Designing an antibody against a charged, helical site on a COQ10 START domain protein

The site poses a mixed chemical problem. Acidic and basic side chains lie among leucines, valines and tyrosines on a largely helical surface, so a binder has to cover nonpolar patches while accommodating the charged groups beside them. The target is the coenzyme Q-binding protein COQ10 START domain-containing protein from a Marinimicrobia bacterium, possibly a single domain of it. Every structure and binding outcome described here is computed, and none is measured.

Target sequence: MKVYEITAKQIINRPITEVFDFFSRAENLSVVTPEKLGFQILTPTPIKMDKGAIIDYTIRLMGLRVRWRSLITAYDPLYSFTDEQIKGPYSFWHHTHDFRQTNNGVEITDRVCYVAPFGLLGRITNWLWIQHDLKQIFEYRRSVINELFSTEKYKLYTSDTNHGAIA

Starting antibody Fv: VH: QVQLKESGPDLVQPSQTLSLTCTVSGFSLTDTGVHWVRQPPGKGLEWVGTLLYDGNTNYNSALKSRLSISRDTSKNQVFLKLSSLETEDTAMYYCTRVEYDKKKKDQTVYWGQGTSVTVSS VL: DIQMTQTTSSLSASLGDRVTFSCRASQDVLLFLNWYQQKPDGTVKLLIFYAKVLASGVPSRFSGSGSGTDYSLTIANLEQEDFATYFCQQDIFGRWTFGSGTKLEIK

Predicted structure:
């Protein structure tokens, strides 16, 4: 059983409360997921993010709509959260989101550990397709996140645009 | 009530510098940016440039060498200066603001009334 | 800058018709694409943002579709107020580019 790993890092020059709030809202996954995947959340929104939360969604792979069920196994507000696949296309999927304040802004670290799809030559499918597709998905995510936070667009996706009015 | 109003000369000569002012109310320039858009007679809309909430600017590449956008946050004013005017710079000039509101799940664009500028000898 | 192409300069249609406007970007705009309506009196209104999201106060007969470089605006059941000019606009990298517009005329 071969475990593959993808790590992506990005620095966002916004307060960590705004950055964490964006990433911790499951409904925001659609905006950072490529359109061709047809991402659709099935769990009613808003979803209360906490350890034990279950999020159901579908994605389109090779023209087939696949159901994915994720469990939040760790949730530490402003610092990290972890989601794991309960049901979906991978034999194993573990995704850690870490948030760290740095001198240059908030560093977001995504670490995905996965085992290729069950039942078929998983090492061959990962070598040919999965690894390439996941890299492209994370490149898309990086570009969208940069656009949202380098402009004012992130305000559409955060919990409280009224916090700025306290001044 | 969000409002934007453009002001400036309606007739200028080629090679001169156009100076327009956008006076805003109902929001703070430190909270949200302002965009300049122009429309030549009988033609489509053309983005001129943007002043972001943090004071940074983005300019249309075709105009960048002649364009300067700045602000005075205490007077709620955004300034557009376009040097070395050409007859092709004749247009209606607008300032706009984009509001992003999660509660309404909406993006709203507020437009000024526009100010007509003619570049003619 | 990213070029936005609307190849059709005008369309003719009747009340109740369904029409589709096309827009192509010179590169992927990551769904940061808006549609605007400009009435004959010159007023401009945002219809669709983020390719598919209907702006507040816009009737449900309007819809947006597309991704990557190819986008469309569709109006079902045309009404009198829908005869106007429609512009697409990319809104990515802190920059804007408008298409040349497509005028919708009554047949």
């Amino acid at each position: 059983m071969k475990v593959y790993e993808i790590t992506a890092k990005q620095i966002i020059n916004r307060p960590i409360t705004e950055v964490f709030d964006f990433f911790s809202r499951a409904e925001n996954l659609s905006v950072v997921t490529p359109e061709k995947l047809g991402f659709q959340i099935l769990t009613p929104t808003p979803i209360k993010m906490d350890k034990g939360a279950i999020i159901d969604y579908t994605i389109r792979l090779m023209g087939l709509r696949v159901r994915w069920r994720s469990l939040i196994t760790a949730y530490d507000p402003l610092y990290s959260f972890t989601d794991e696949q309960i049901k979906g296309p991978y034999s194993f999927w573990h995704h850690t989101h870490d948030f760290r304040q740095t001198n240059n802004g908030v560093e977001i670290t995504d670490r995905v550990c996965y085992v290729a799809p069950f039942g078929l030559l998983g090492r061959i499918t990962n070598w040919l397709w999965i690894q390439h597709d996941l890299k492209q998905i994370f490149e898309y995510r990086r570009s969208v996140i940069n656009e949202l936070f380098s402009t004012e667009k992130y305000k559409l996706y955060t919990s409280d645009t009224n916090h700025g009015a306290i001044a | 009530q969000v409002q934007l109003k453009e002001s400036g000369p309606d007739l200028v000569q080629p090679s001169q510098t156009l100076s327009l002012t956008c006076t805003v109310s109902g929001f703070s320039l430190t909270d949200t940016g302002v965009h300049w858009v122009r429309q030549p007679p009988g033609k489509g809309l053309e983005w001129v440039g943007t002043l972001l909430y943090d004071g940074n600017t983005n300019y249309n590449s075709a105009l960048k060498s002649r364009l300067s956008i700045s602000r005075d946050t205490s007077k709620n004013q955004v300034f557009l200066k376009l040097s070395s005017l050409e007859t092709e710079d004749t247009a209606m000039y607008y300032c706009t603001r984009v509001e992003y509101d999660k509660k309404k799940k909406d993006q709203t664009v507020y437009w000024g009334q526009g100010t007509s500028v003619t570049v003619s000898s | 800058d990213i070029q936005m192409t609307q190849t059709t300069s005008s369309l003719s249609a009747s009340l109740g018709d369904r029409v589709t406007f096309s827009c192509r970007a010179s590169q992927d705009v990551l769904l940061f694409l808006n549609w605007y309506q400009q009435k004959p009196d010159g007023t401009v209104k945002l219809l669709i943002f983020y390719a598919k999201v209907l702006a507040s106060g816009v009737p449900s007969r309007f819809s947006g579709s597309g991704s990557g470089t190819d986008y469309s605006l569709t109006i079902a059941n045309l009404e009198q107020e829908d005869f106007a000019t429609y512009f697409c606009q990319q809104d990515i990298f802190g920059r804007w580019t408008f298409g040349s517009g497509t005028k919708l005329e009554i047949k």

Binder residues carry H: for the heavy chain or L: for the light chain, and unprefixed residues belong to the target. Numbering runs sequentially along each chain and follows no antibody scheme.

In the starting model, the heavy chain hydrogen-bonds to R14, E152 and K155, and its third loop, CDR-H3, lies along the stretch from E152 to T158. The light chain covers residues from Y140 to K153 and also reaches V31 and E35, where L:K52 forms a salt bridge. Each candidate carries one mutation and is compared with the parent sequence, meaning the best design so far.

The walk begins with L:F49W, which is about as good a predicted binder as the starting design. This framework phenylalanine only grazes L156, whereas the larger tryptophan rests against it. The added contact brings no evident benefit, and the parent sequence keeps phenylalanine.

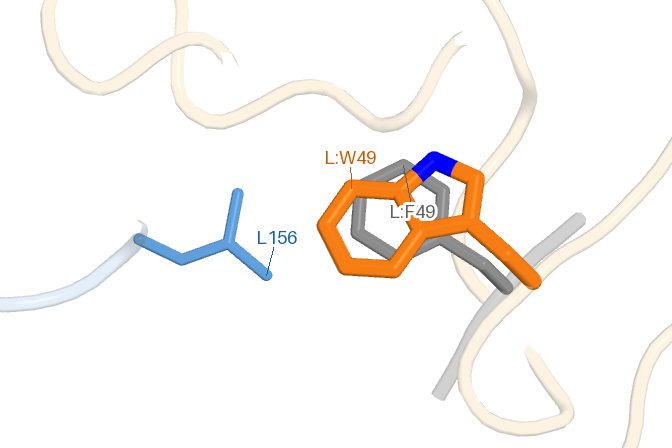
L:F49W beside target L156, with the old side chain in gray, the new one in orange and target residues in blue. In every panel, a dashed line is a polar contact in that particular model; the discussion ignores those that don't recur across predictions.

H:Y100W gives a far poorer predicted binder. The CDR-H3 tyrosine lies against E152, K153 and L156, and with tryptophan the complex cannot be modelled reliably. There are therefore no new contacts to inspect, but the bulkier double ring may not fit the space that tyrosine fills.

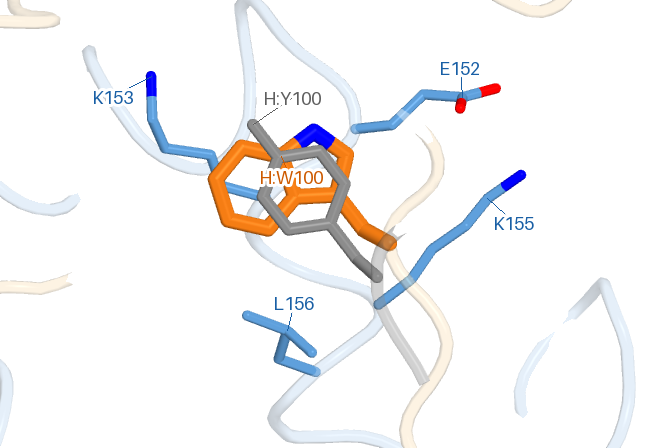
H:Y100W with target E152, K153, K155 and L156.

With L:D91G, the candidate is a much poorer predicted binder. In CDR-L3, the aspartate forms a salt bridge with K153 and its backbone hydrogen-bonds to the same lysine, although it also sits near the like-charged E147. Glycine yields no dependable model of the complex. Losing the charge pair, and perhaps loosening the loop, seems to cost more than any relief from repulsion returns.

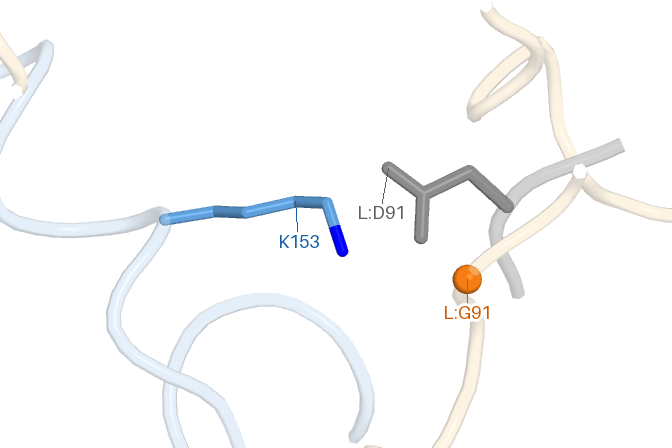
L:D91G with target K153.

H:K103Q leaves predicted binding essentially unchanged. The CDR-H3 lysine has no consistent contact with the target, and glutamine merely brushes N162. Its charge appears to matter little, and the mutation is not kept.

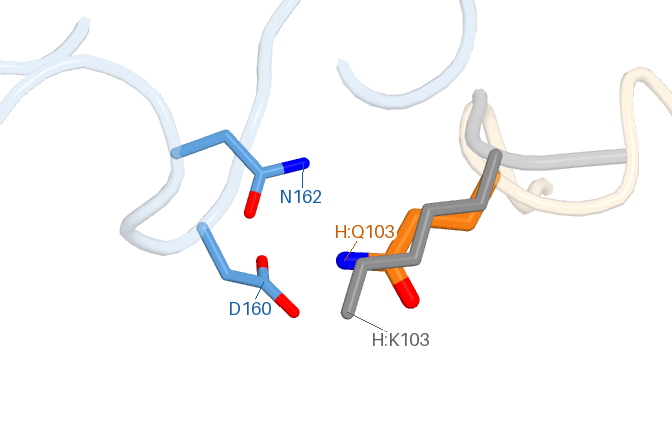
H:K103Q with target D160 and N162.

One residue earlier in the loop, H:K102S makes a better predicted binder. The lysine lies along L156, Y157 and T158, but brings its positive charge close to R25. Serine keeps the contact with L156 and hydrogen-bonds to the backbone of T158. The likely gain comes from trading a repulsion for a short polar interaction, though this one mutation cannot separate the two effects. The candidate becomes the parent sequence.

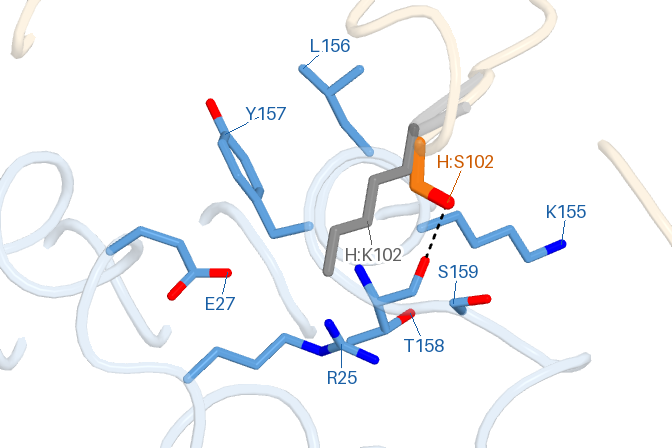
H:K102S with target R25, E27 and K155 through S159.

On this new background, L:F49L is a poorer predicted binder. The phenylalanine's faint contact with L156 disappears with leucine, which seems too small a change to explain the result alone. Since tryptophan is tolerated here, an aromatic ring may help support the neighboring loops. Phenylalanine stays.

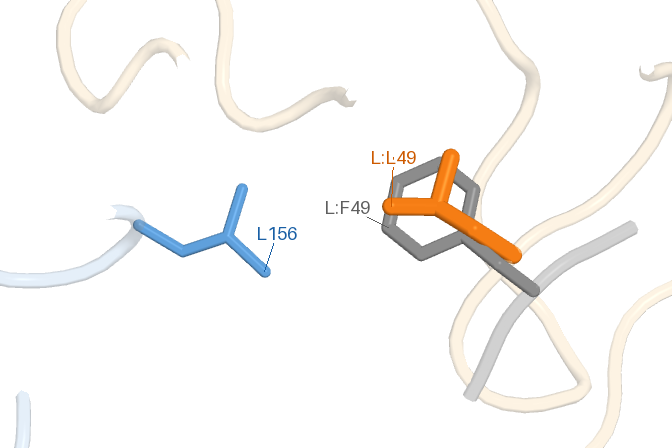
L:F49L with target L156.

H:D101P produces a far poorer predicted binder. The aspartate makes only glancing contact with L156, yet the proline candidate has no trustworthy bound arrangement. Proline restricts the backbone and removes its amide hydrogen, so it may distort CDR-H3 between the contact residues H:Y100 and H:S102. The aspartate could also have a role within the antibody.

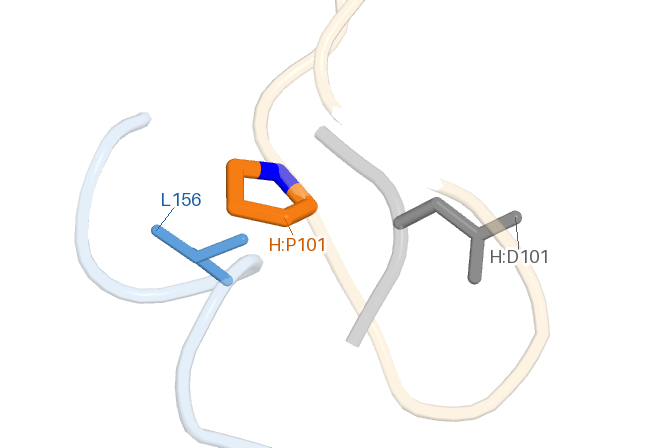
H:D101P overlaid on the earlier design's pose, with target L156.

The candidate carrying L:I92K is a poorer predicted binder. Both isoleucine and lysine rest against E147 from CDR-L3, but the lysine forms no salt bridge with it, and the contact between L:L30 and V144 in the parent sequence is lost. An opposite charge nearby does not guarantee an ion pair. The branched hydrocarbon may be better at holding the light-chain loops in place.

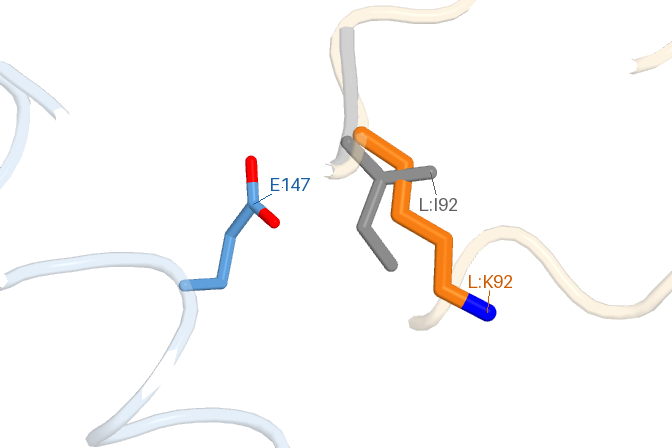
L:I92K with target E147.

H:G33P turns the parent sequence into a much poorer predicted binder. The backbone of this CDR-H1 glycine hydrogen-bonds to E152, while proline makes no stable contact with the target. The backbone bond from H:D31 to K155 also goes, as does the contact of H:Y100 with K155. Proline has no amide hydrogen to offer a glutamate, and the wider losses suggest that it unsettles this whole part of the interface.

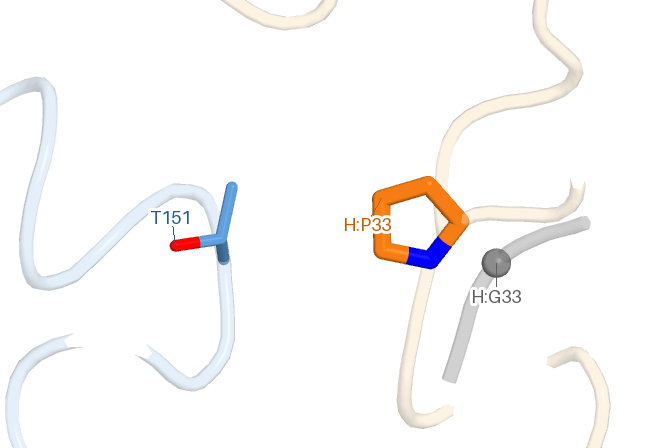
H:G33P with target T151, the old binder overlaid on the new pose.

Next comes H:S102V, a far poorer predicted binder. Serine touches L156 and bonds to the T158 backbone, whereas valine gives no reliable model. Valine lacks the hydroxyl, but so does the original lysine, which supports a modelled complex. Branching close to the backbone may therefore be part of the problem, crowding a spot that accepts unbranched side chains. Serine remains.

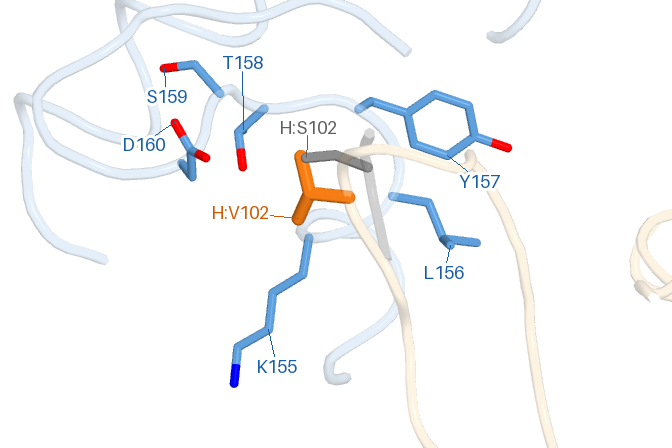
H:S102V with target K155 through D160.

L:D91F is also a far poorer predicted binder than the parent sequence. The aspartate both lies against K153 and pairs with its charge, and phenylalanine leaves the bound arrangement unresolved. A large ring and a missing side chain now fare similarly here, which points to the carboxylate as the feature that matters.

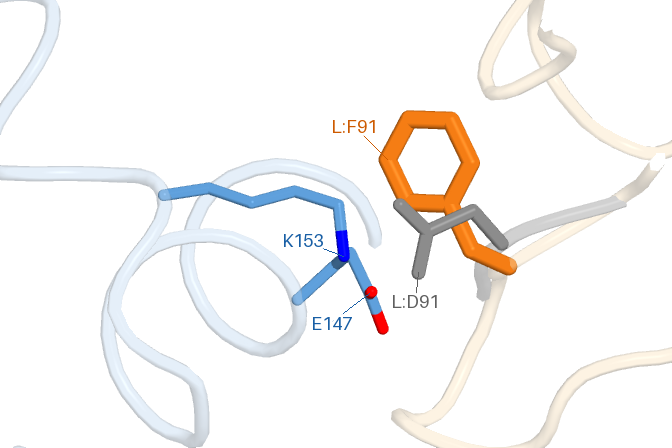
L:D91F overlaid on the earlier design's pose, with target E147 and K153.

In CDR-L1, L:L31I yields a better predicted binder. Leucine skims E35 and Y140, and isoleucine skims V31 and Y140, so the local contacts explain little. The gains appear elsewhere: H:S102 hydrogen-bonds to D160, and L:Y50 settles against K153 and L156. Moving the side chain's branch point may subtly adjust how the antibody sits on the target. This candidate becomes the parent sequence, carrying H:K102S + L:L31I.

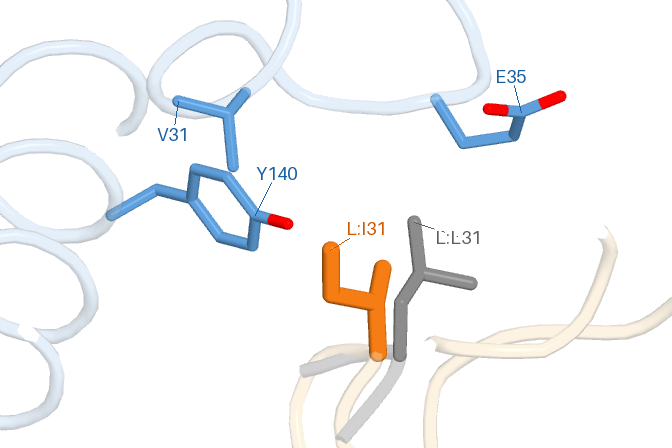
L:L31I with target V31, E35 and Y140.

Next door, L:L30F gives a poorer predicted binder. Phenylalanine covers the same Y140, S143 and V144 as leucine, while H:K103 gains contact with D160 and L:S67 with E35. These contacts do not account for the decline, although the rigid ring may fit the helix surface less comfortably. Leucine is retained.

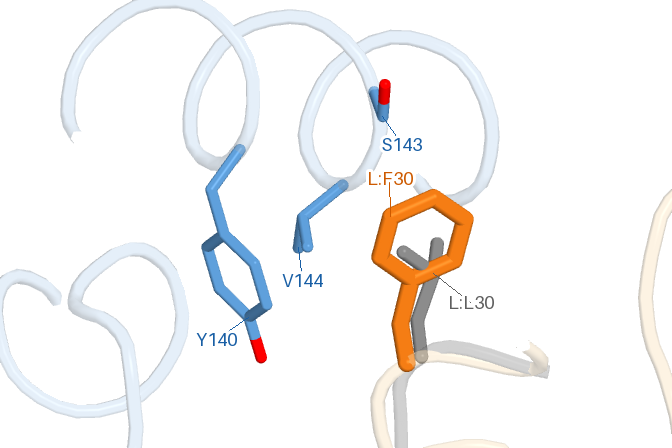
L:L30F with target Y140, S143 and V144.

H:K103Q, tried on the current parent sequence, is neither a better nor a poorer predicted binder to any clear degree. Lysine again has no persistent partner, glutamine just reaches D160, and H:Y53 loses its packing against R14. The same result on two backgrounds suggests a peripheral position, and lysine stays.

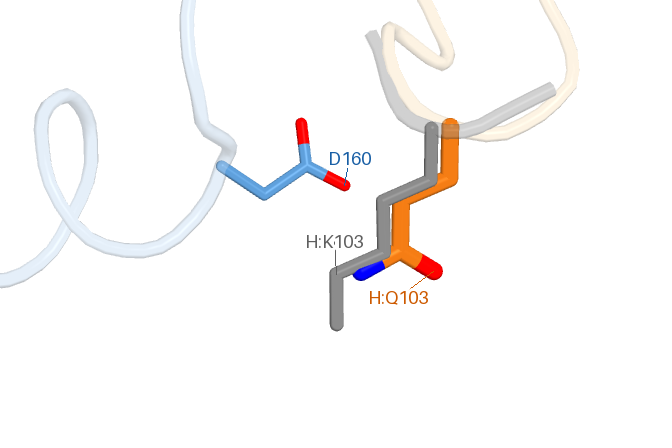
H:K103Q with target D160.

With L:F32I, the design is a far poorer predicted binder. The CDR-L1 phenylalanine lies against E147, L148 and K153, and the isoleucine candidate cannot be placed on the target with confidence. A flat ring can cover both a leucine and the hydrocarbon stems of charged residues, and isoleucine probably lacks the reach to do so.

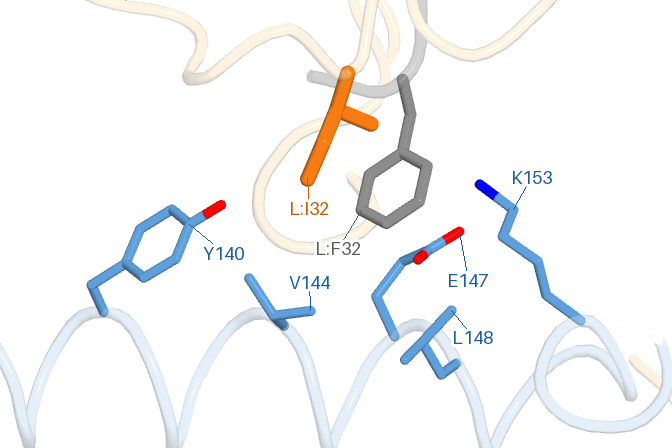
L:F32I with target Y140, V144, E147, L148 and K153.

L:F32L likewise makes a much poorer predicted binder. No credible complex emerges to replace the ring's contacts with E147, L148 and K153. As neither aliphatic isomer substitutes for phenylalanine, the position seems to need the ring's size and shape as well as its hydrophobicity.

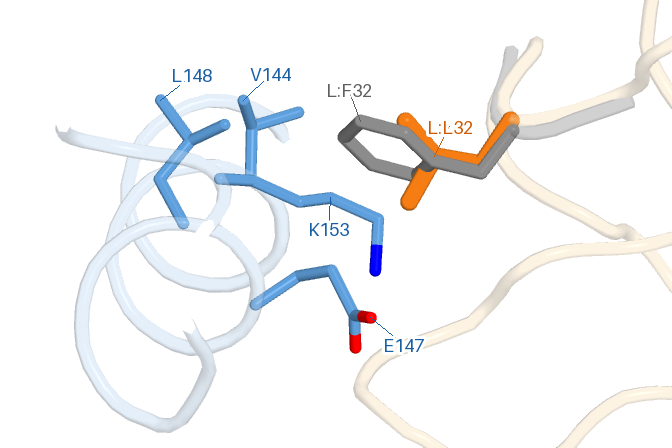
L:F32L overlaid on the earlier design's pose, with target V144, E147, L148 and K153.

The best design overall is H:K102S + L:L31I. It is a far better predicted binder than the starting antibody, and its interface is modelled with confidence.

Final antibody Fv: VH: QVQLKESGPDLVQPSQTLSLTCTVSGFSLTDTGVHWVRQPPGKGLEWVGTLLYDGNTNYNSALKSRLSISRDTSKNQVFLKLSSLETEDTAMYYCTRVEYDSKKKDQTVYWGQGTSVTVSS VL: DIQMTQTTSSLSASLGDRVTFSCRASQDVLIFLNWYQQKPDGTVKLLIFYAKVLASGVPSRFSGSGSGTDYSLTIANLEQEDFATYFCQQDIFGRWTFGSGTKLEIK

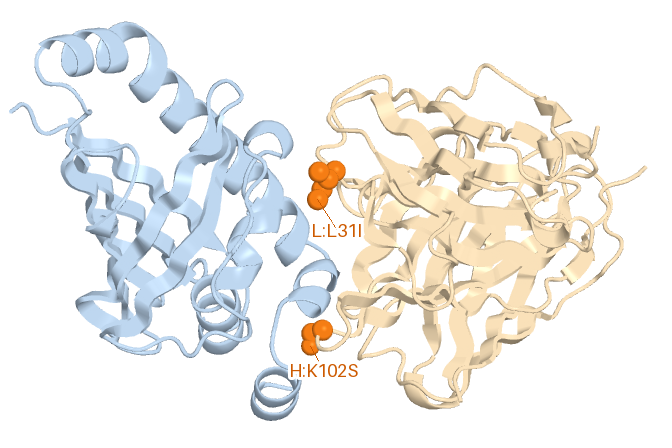
The final complex, with the target in pale blue, the binder in pale orange and side chains that differ from the start as orange spheres.

The predictions favor a binder built around the target's E147 to L156 stretch, with K153 at its center. That lysine is best met by an aspartate at L:91, with phenylalanine at L:32 and tyrosine at H:100 alongside. Glycine at H:33 keeps a backbone bond to E152. L:Y50, H:D31, H:T32, H:Y53, L:F93 and the L:K52 salt bridge to E35 complete the modelled interface, but their individual importance is untested.

Around this center, the models prefer a small, polar serine at H:102 to bond with T158 and D160, leucine at L:30 against the Y140 helix, isoleucine at L:31 and L:92, and an aromatic ring at L:49. H:103 accepts either lysine or glutamine. The predictions argue against positive charge near R25, valine at H:102, lysine at L:92, proline at H:33 or H:101, larger residues at H:100 or L:30, and removal of the L:91 carboxylate or the L:32 ring.